The target is small ribosomal subunit protein uS15 from Spiroplasma, possibly a single domain of it.

Target sequence: MDEKTYESLIKEFRLNDKDTGSTAVQIINLTRRILELTEHVKVQKKDVPAKRTLLKLVATRKTYLKYLKTQSLDKYSYEDLIKALGLKR

Starting nanobody, numbered sequentially along its chain: EVQLQASGGGLVQAGGSLRLSCAASRSISSFSFMGWYRQAPGKQRELVASINDNGRAGYPDSVKGRFAISRDNAENTVYLQMNSLKPEDTAVYYCNTITRSGKGFWGQGTQVTVSS

The two are predicted to dock like this:
Amino acid sequence: MDEKTYESLIKEFRLNDKDTGSTAVQIINLTRRILELTEHVKVQKKDVPAKRTLLKLVATRKTYLKYLKTQSLDKYSYEDLIKALGLKR
Amino acid sequence: EVQLQASGGGLVQAGGSLRLSCAASRSISSFSFMGWYRQAPGKQRELVASINDNGRAGYPDSVKGRFAISRDNAENTVYLQMNSLKPEDTAVYYCNTITRSGKGFWGQGTQVTVSS
Repeated sequence: MDEKTYESLIKEFRLNDKDTGSTAVQIINLTRRILELTEHVKVQKKDVPAKRTLLKLVATRKTYLKYLKTQSLDKYSYEDLIKALGLKR
Repeated sequence: EVQLQASGGGLVQAGGSLRLSCAASRSISSFSFMGWYRQAPGKQRELVASINDNGRAGYPDSVKGRFAISRDNAENTVYLQMNSLKPEDTAVYYCNTITRSGKGFWGQGTQVTVSS
């Protein structure tokens, strides 16, 4: 995920200009790290610690997605975020 | 918190070489890995080199054999040696790290331009 895409996603899904830690912002940050680490493990297939970290990040994002799905938000829906990130239901 | 400073970009003729540097504000021995990415205009950012915490390097096929990543723990710096450069290698190059806790940090980009 490049910087331009990241900034666009944050602007769309942050609760306000000072939001650095809401659930959606955390999901975006996790998704960026997951994509970066996925590329690393593609070229470092024997890096078991990196694969373990990748699995932890995916599990953490799943927990945050589950929580966000239960929320009633004014600015965006859960569906808006997963579509923007290219995630499956 | 980690700050990364990428440098060493410039203009070079096809077939030439260039070495990029990524200086870290903390000991690089504490990172899970460090990587170099590039982004050409209108294209997605792509990984071109990674080095893990035991010094093992990895590359995609597009640069394998031409690029070499290395690290210097004493200088807290990771290098990207780029040889046999092609016009297709023209891009902004970024370094990044993911720490052992899974936090990611990016450096500022450095422009590499390969002519003709």

All structures and outcomes here are computed predictions, and no affinity has been measured.

With S32L+I98M+K103Q, the modelled interface improves greatly. In CDR1, Ser32 had no lasting contact, whereas Leu32 rests against the target's Pro49, Ala50 and Thr53. In CDR3, Met98 keeps isoleucine's contact with target Leu37 and adds Arg33, while Gln103 only grazes Arg33, as lysine did. The backbones of binder Arg100 and Ser101 gain hydrogen bonds to target Thr53 and Arg33, respectively. Wider nonpolar contact is a plausible cause, and this mutant becomes the running best.

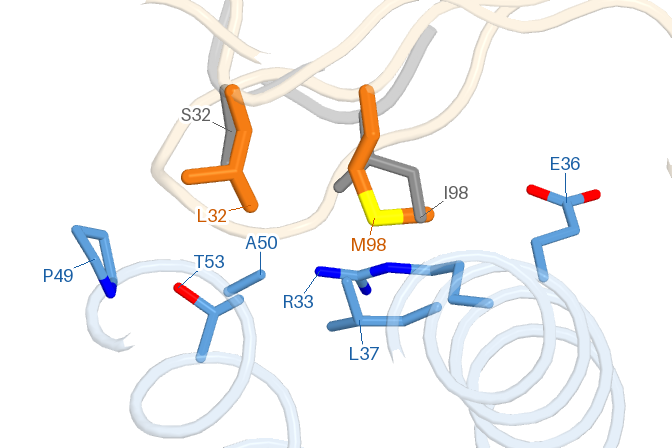
S32L and I98M near target Arg33, Leu37, Pro49, Ala50 and Thr53, with old side chains gray, new ones orange and target residues blue. The close-ups each come from a single predicted structure, whose polar contacts are dashed; the text counts only contacts that most of the models share.

L32T+S50Y+M98V is predicted to weaken binding greatly. It shortens the side chains at binder positions 32 and 98 and puts a ring in place of CDR2's Ser50, which hydrogen-bonded to target His40 and Gln44. No reliable binding geometry emerges, so the new contacts are unknown.

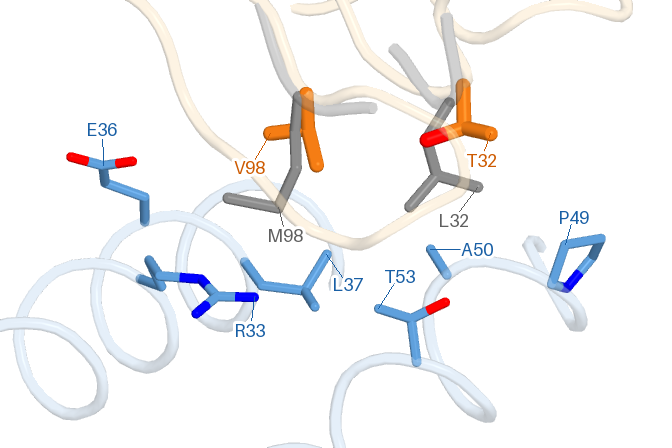
L32T and M98V, overlaid on the earlier pose, near target Arg33, Leu37, Pro49 and Thr53.

Predicted affinity falls with F33L+I51M+S101N. The binder's Phe33 lay against target Leu37 and His40, but leucine reaches only His40. Met51 remains peripheral, and binder residues 100 and 101 lose their backbone hydrogen bonds. Binder Asp53 also comes near the like-charged target Asp47. Any of these changes could contribute.

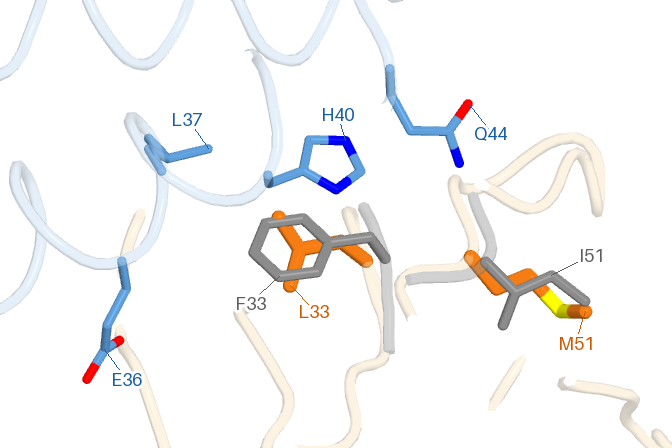
F33L and I51M near target Glu36, Leu37, His40 and Gln44.

S101F is predicted to be harmless but brings no gain, and is not kept. Like serine, the binder's Phe101 bonds to target Arg33 through its backbone, and the ring finds no partner.

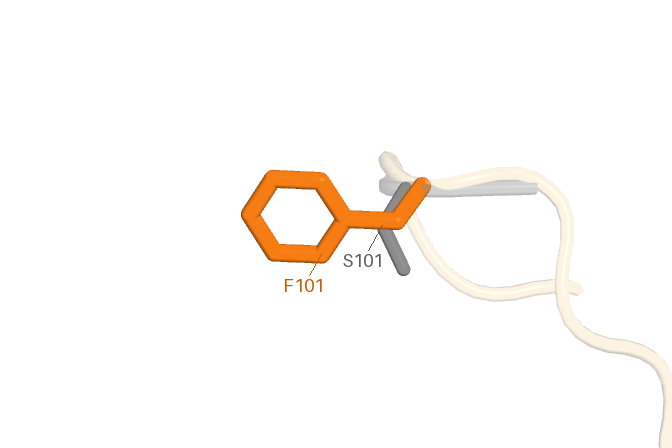
S101F, with no target residue close enough to draw.

S101R also leaves predicted affinity about level and is set aside. The backbone bond to target Arg33 persists, and binder Arg56 gains contact with target Lys46. Position 101 appears tolerant because its side chain plays little part in the interface.

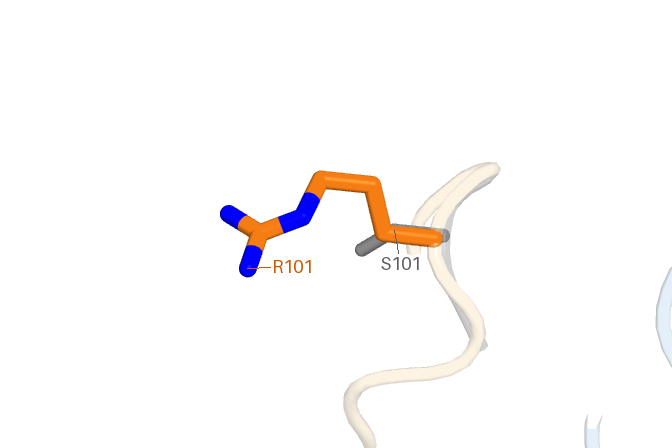
S101R, with no target residue near enough to be shown.

The modelled interface deteriorates sharply with G58R+G102T+G104A. In the running best, binder Gly58 lies close to target Val43 and Gln44, Gly102 bonds through its backbone to Arg33, and Gly104 skims Glu36. Replacing glycines could cause crowding or backbone strain, but the mutant's placement is too uncertain to tell.

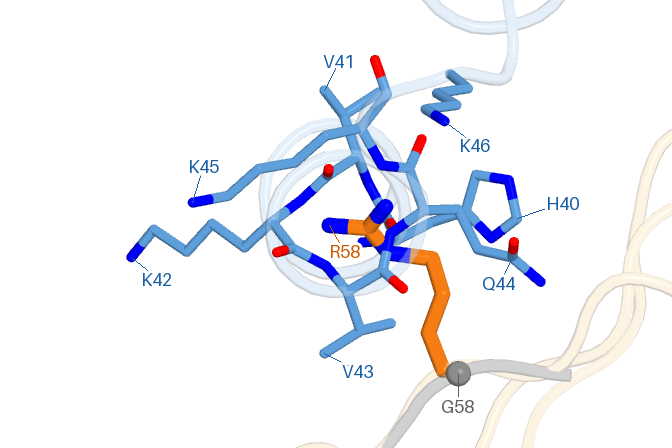
G58R, overlaid on the earlier pose, beside target residues His40 through Lys46.

F33Y is predicted to strengthen binding and joins the running best. The binder's Tyr33 preserves the ring's contacts with target Leu37 and His40 and adds a hydrogen bond to the backbone of Glu36. The added hydroxyl probably accounts for the gain, supplying a polar contact at no cost in packing.

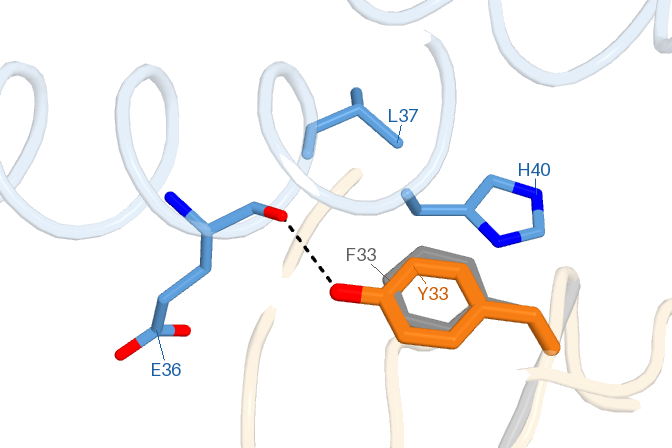
F33Y with target Glu36, Leu37 and His40.

On reverting with L32S, predicted affinity decreases steeply. The binder's leucine covered target Pro49, Ala50 and Thr53, while serine just brushes Ala50. This single swap shows that Leu32 matters, most likely because it buries a largely nonpolar helical patch that serine is too small and polar to cover.

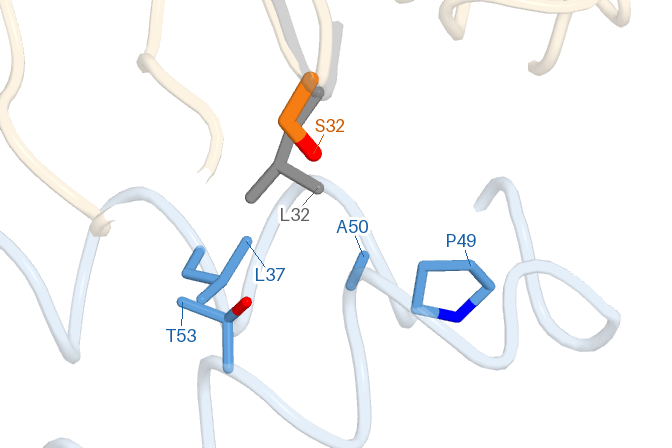
L32S with target Leu37, Pro49, Ala50 and Thr53.

R56Y+A57L+G102L is predicted to be very harmful. Binder Arg56 and Gly102 had made backbone hydrogen bonds to target Gln44 and Arg33, respectively, and Ala57 sat at the edge of Gln44. The mutant has no dependable pose, so contacts cannot explain the loss.

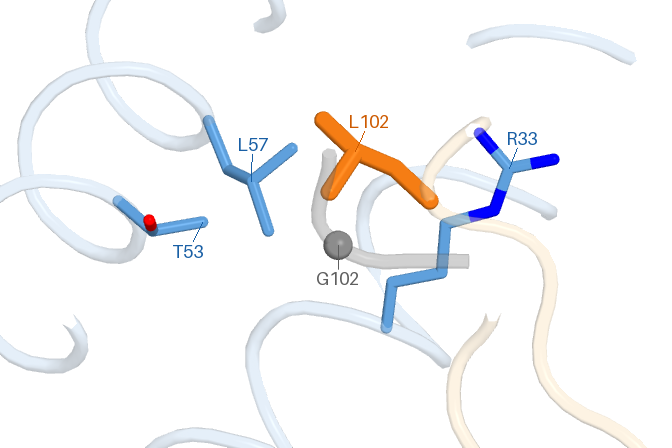
G102L near target Arg33, Thr53 and Leu57.

For L32F+R100G+S101R, predicted affinity falls a long way. The binder's Phe32 meets target Pro49 and Thr53 but misses Ala50. Gly100 loses the backbone bond to Thr53, and Arg101 loses the one to Arg33. Since S101R was tolerated alone, a poorer fit at position 32 or a more flexible CDR3 is the likelier cause.

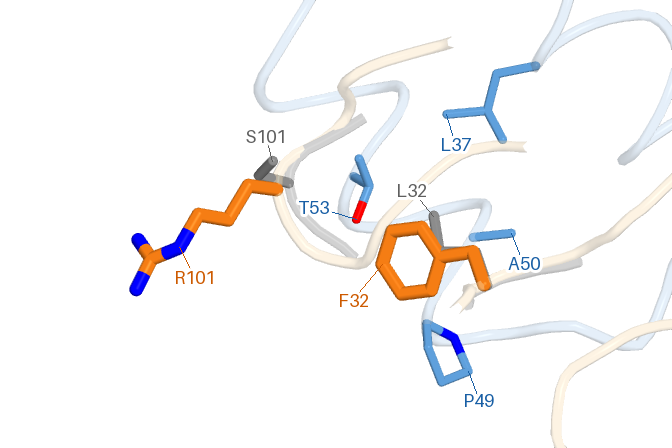
L32F and S101R near target Leu37, Pro49, Ala50 and Thr53.

R56E+R100N+G102D makes the modelled interface deteriorate markedly. Binder Glu56 and Asp102 keep their backbone bonds, and Asp102 adds contact with target Thr53 and a salt bridge to Lys56. Binder Ser50 and Asn52 also gain hydrogen bonds. However, Asn100 no longer holds Thr53, and binder Ser101 releases Arg33. The new contacts apparently fail to compensate for a disturbed CDR3.

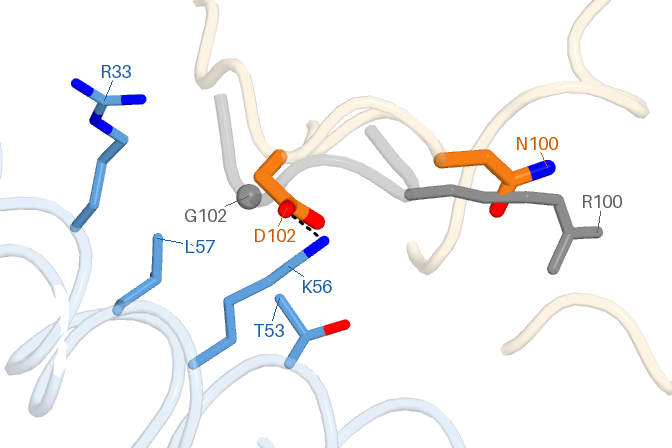
G102D and R100N near target Arg33, Thr53, Lys56 and Leu57.

A57P makes no appreciable difference to predicted affinity and is not retained. Like alanine, the binder's Pro57 only skirts target Gln44. Binder Asn52 gains contact with Gln44 while Ser50 loses its backbone bond to it, changes that may offset each other.

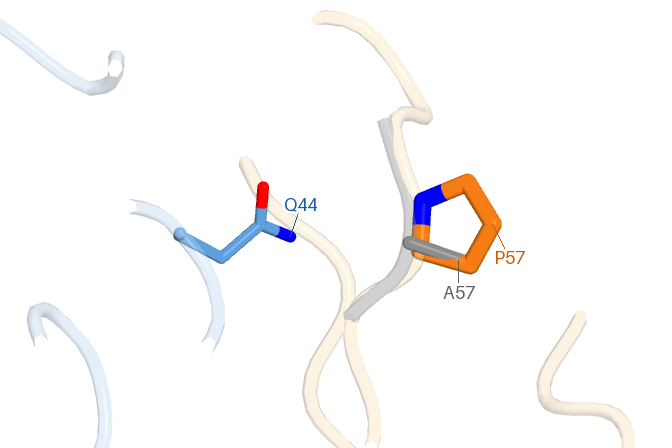
A57P beside target Gln44.

Predicted affinity rises with D53S+N54S+G104S, which becomes the running best. The binder's Ser104 hydrogen-bonds to target Glu36, which glycine scarcely reached, and a small hydroxyl donor suits that carboxylate. Positions 53 and 54 lack stable contacts before and after, yet nearby Ser50 and Asn52 gain hydrogen bonds to target Gln44. Binder Leu47 trades contact with target Val43 for a backbone bond to Glu39. The credit cannot be divided among the swaps.

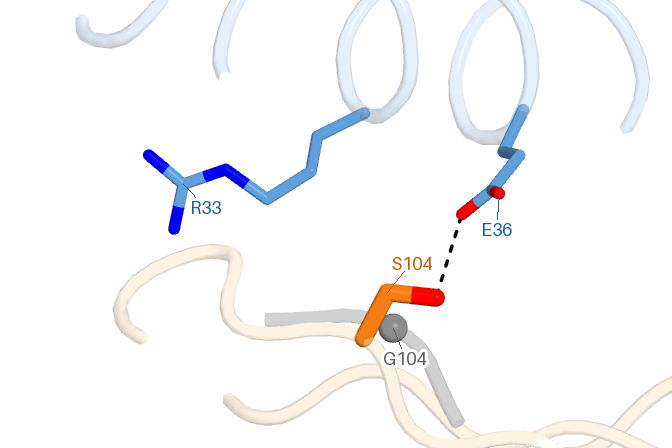
G104S with target Arg33 and Glu36.

G58S is predicted to weaken binding substantially. The binder's Ser58 presses against target Val43 and Gln44 and hydrogen-bonds to the Val43 backbone, where glycine made only glancing contact. Elsewhere, binder Tyr33 and Tyr37 lose their bonds to the target's Glu36 backbone, and binder Gln39 loses its bond to target Asp2. Even a small side chain here seems to shift the binder, consistent with the earlier result for the mutant containing G58R.

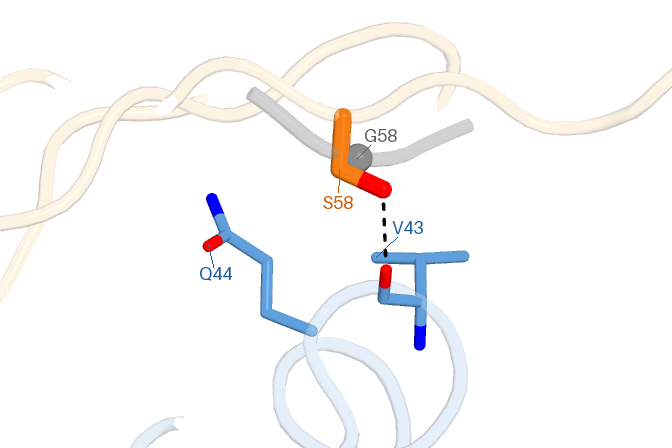
G58S with target Val43 and Gln44.

With R100Q+G102W+S104H, predicted affinity drops sharply. Binder Trp102 spreads over target Thr53, Lys56 and Leu57, and His104 keeps the Glu36 bond while adding contact with Arg32 and Arg33. But Gln100 lets go of Thr53, and binder Tyr33, Arg45 and Leu47 lose hydrogen bonds to target Glu36, Met1 and Glu39, respectively. The extra bulk may unseat the rest of the interface.

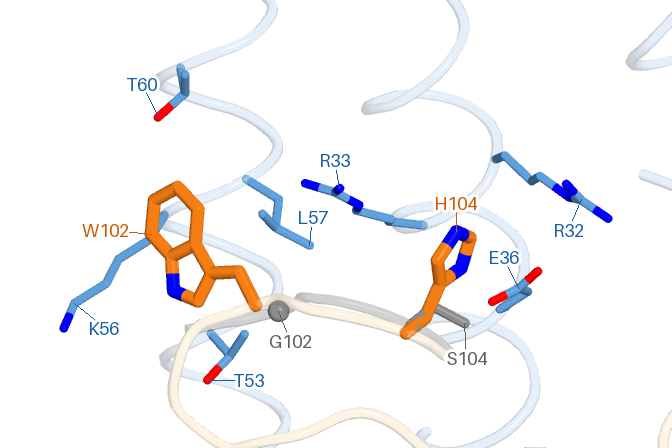
G102W and S104H near target Arg32, Arg33, Glu36, Thr53, Lys56 and Leu57.

The modelled interface deteriorates greatly under L32Y+R100L+S104T. Binder Leu32 now spans target Leu37, Pro49, Ala50 and Thr53 in the running best; tyrosine bonds to the Ala50 backbone but gives up Pro49 and Thr53. Leu100 also loses Thr53, while Thr104 retains the Glu36 bond. Binder Tyr33, Arg45 and Leu47 again lose hydrogen bonds. A ring may fit position 32 less well than leucine, though this swap is not isolated.

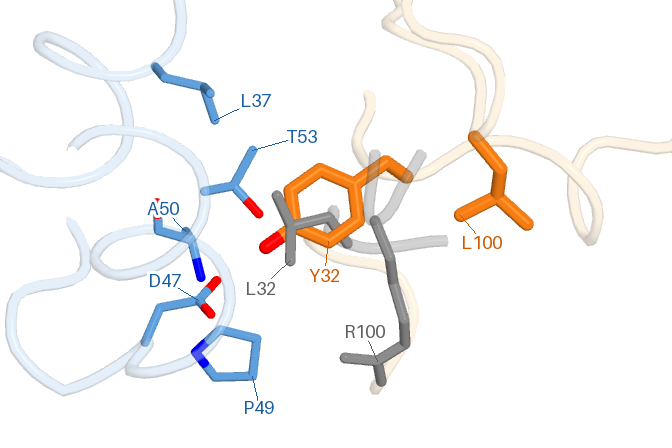
L32Y and R100L near target Leu37, Asp47, Pro49, Ala50 and Thr53.

Predicted affinity holds roughly steady with M98F, so methionine stays. The binder's Phe98 keeps contact with target Arg33 and Leu37 and extends to Leu57. That gain may be balanced by the loss of hydrogen bonds from binder Tyr37 to target Glu36 and from binder Arg100 to target Thr53.

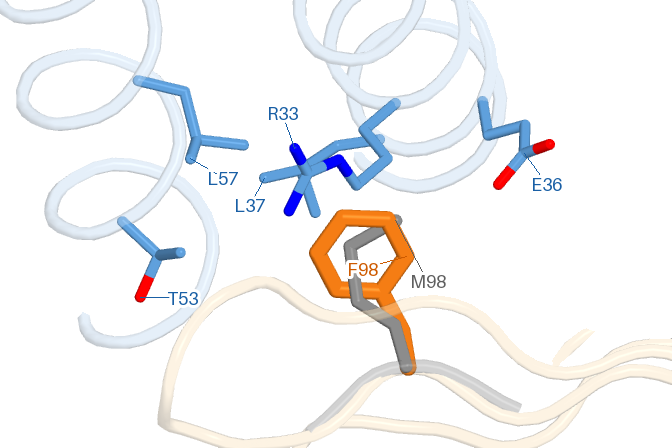
M98F with target Arg33, Glu36, Leu37, Thr53 and Leu57.

Y59R+S101Y+G102Y is predicted to be strongly harmful. Binder position 59 stays marginal to target Val43, and Tyr101 loses serine's faint contact with Thr53 and Leu57. Tyr102 lies against those two residues and keeps the backbone bond to Arg33. Binder Tyr37 and Arg100 lose their hydrogen bonds, but they also did so with M98F, so the contacts do not explain a drop this large.

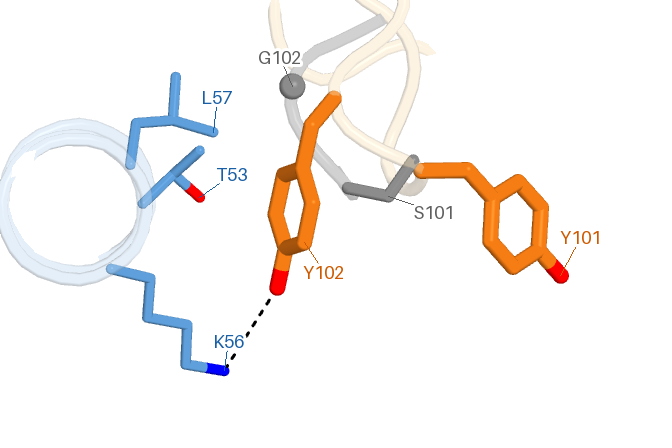
G102Y and S101Y near target Thr53, Lys56 and Leu57.

S50L+N52Y+Y59L causes a large decrease in predicted affinity. Binder Ser50 had hydrogen-bonded to target His40 and Gln44, and Asn52 to Gln44 and Asp47, while Tyr59 hardly met Val43. Bulkier residues at 50 and 52 could disrupt this polar network, but no trustworthy pose is available to confirm it.

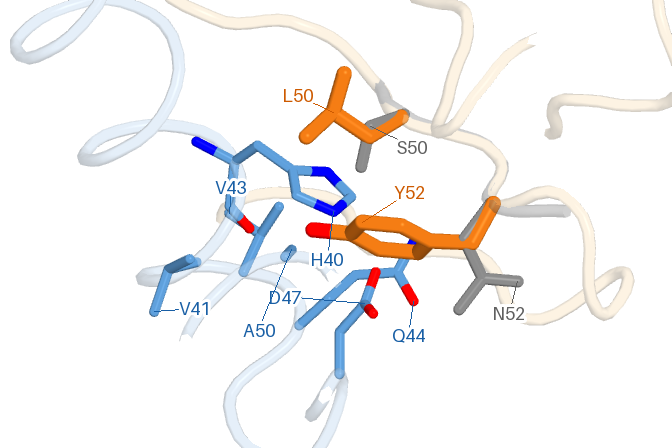
N52Y and S50L, overlaid on the earlier pose, near target His40, Val43, Gln44 and Asp47.

The best design overall carries S32L+F33Y+D53S+N54S+I98M+K103Q+G104S. Its modelled interface is confident and greatly improved over the start.

Final sequence: EVQLQASGGGLVQAGGSLRLSCAASRSISSFLYMGWYRQAPGKQRELVASINSSGRAGYPDSVKGRFAISRDNAENTVYLQMNSLKPEDTAVYYCNTMTRSGQSFWGQGTQVTVSS

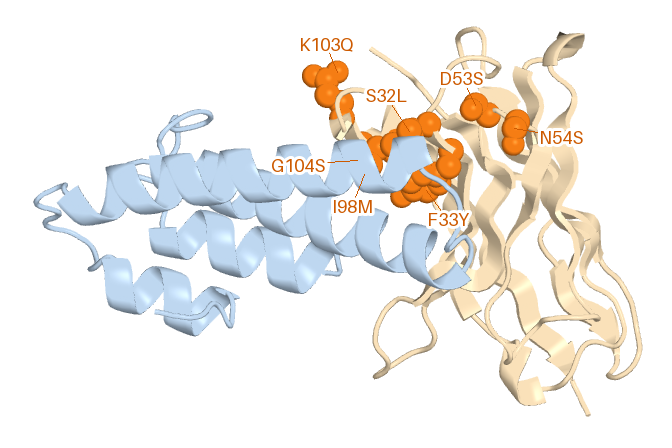
The final complex, with the target pale blue, the binder pale orange and side chains that differ from the start as orange spheres.

Against this target, the predictions favor nonpolar cover of the helical surface around Leu37, with hydrogen bonds alongside it. The best-supported choices are leucine at binder position 32, for the target's Pro49, Ala50 and Thr53, and tyrosine at 33, whose ring meets target Leu37 and His40 and whose hydroxyl can reach the Glu36 backbone. Binder position 98 accepts a large hydrophobic residue, either methionine or phenylalanine.

Compact polar residues appear to suit binder positions 50 and 52, facing target His40, Gln44 and Asp47, and position 104, facing Glu36, although none was tested alone. The unchanged framework also carries the interface: binder Tyr37, Arg45 and Trp106 engage target Glu36, Gln39 binds Asp2, and Leu47 binds Glu39.

The predictions argue against serine at binder position 32 and against replacing Gly58. They also favor keeping Arg100 and Gly102 and avoiding rings at 32, though that evidence comes only from combined swaps. Positions 57 and 101 tolerate the single swaps tried but gain nothing from them. A new local contact is not enough for a predicted gain, particularly when established hydrogen bonds elsewhere are lost.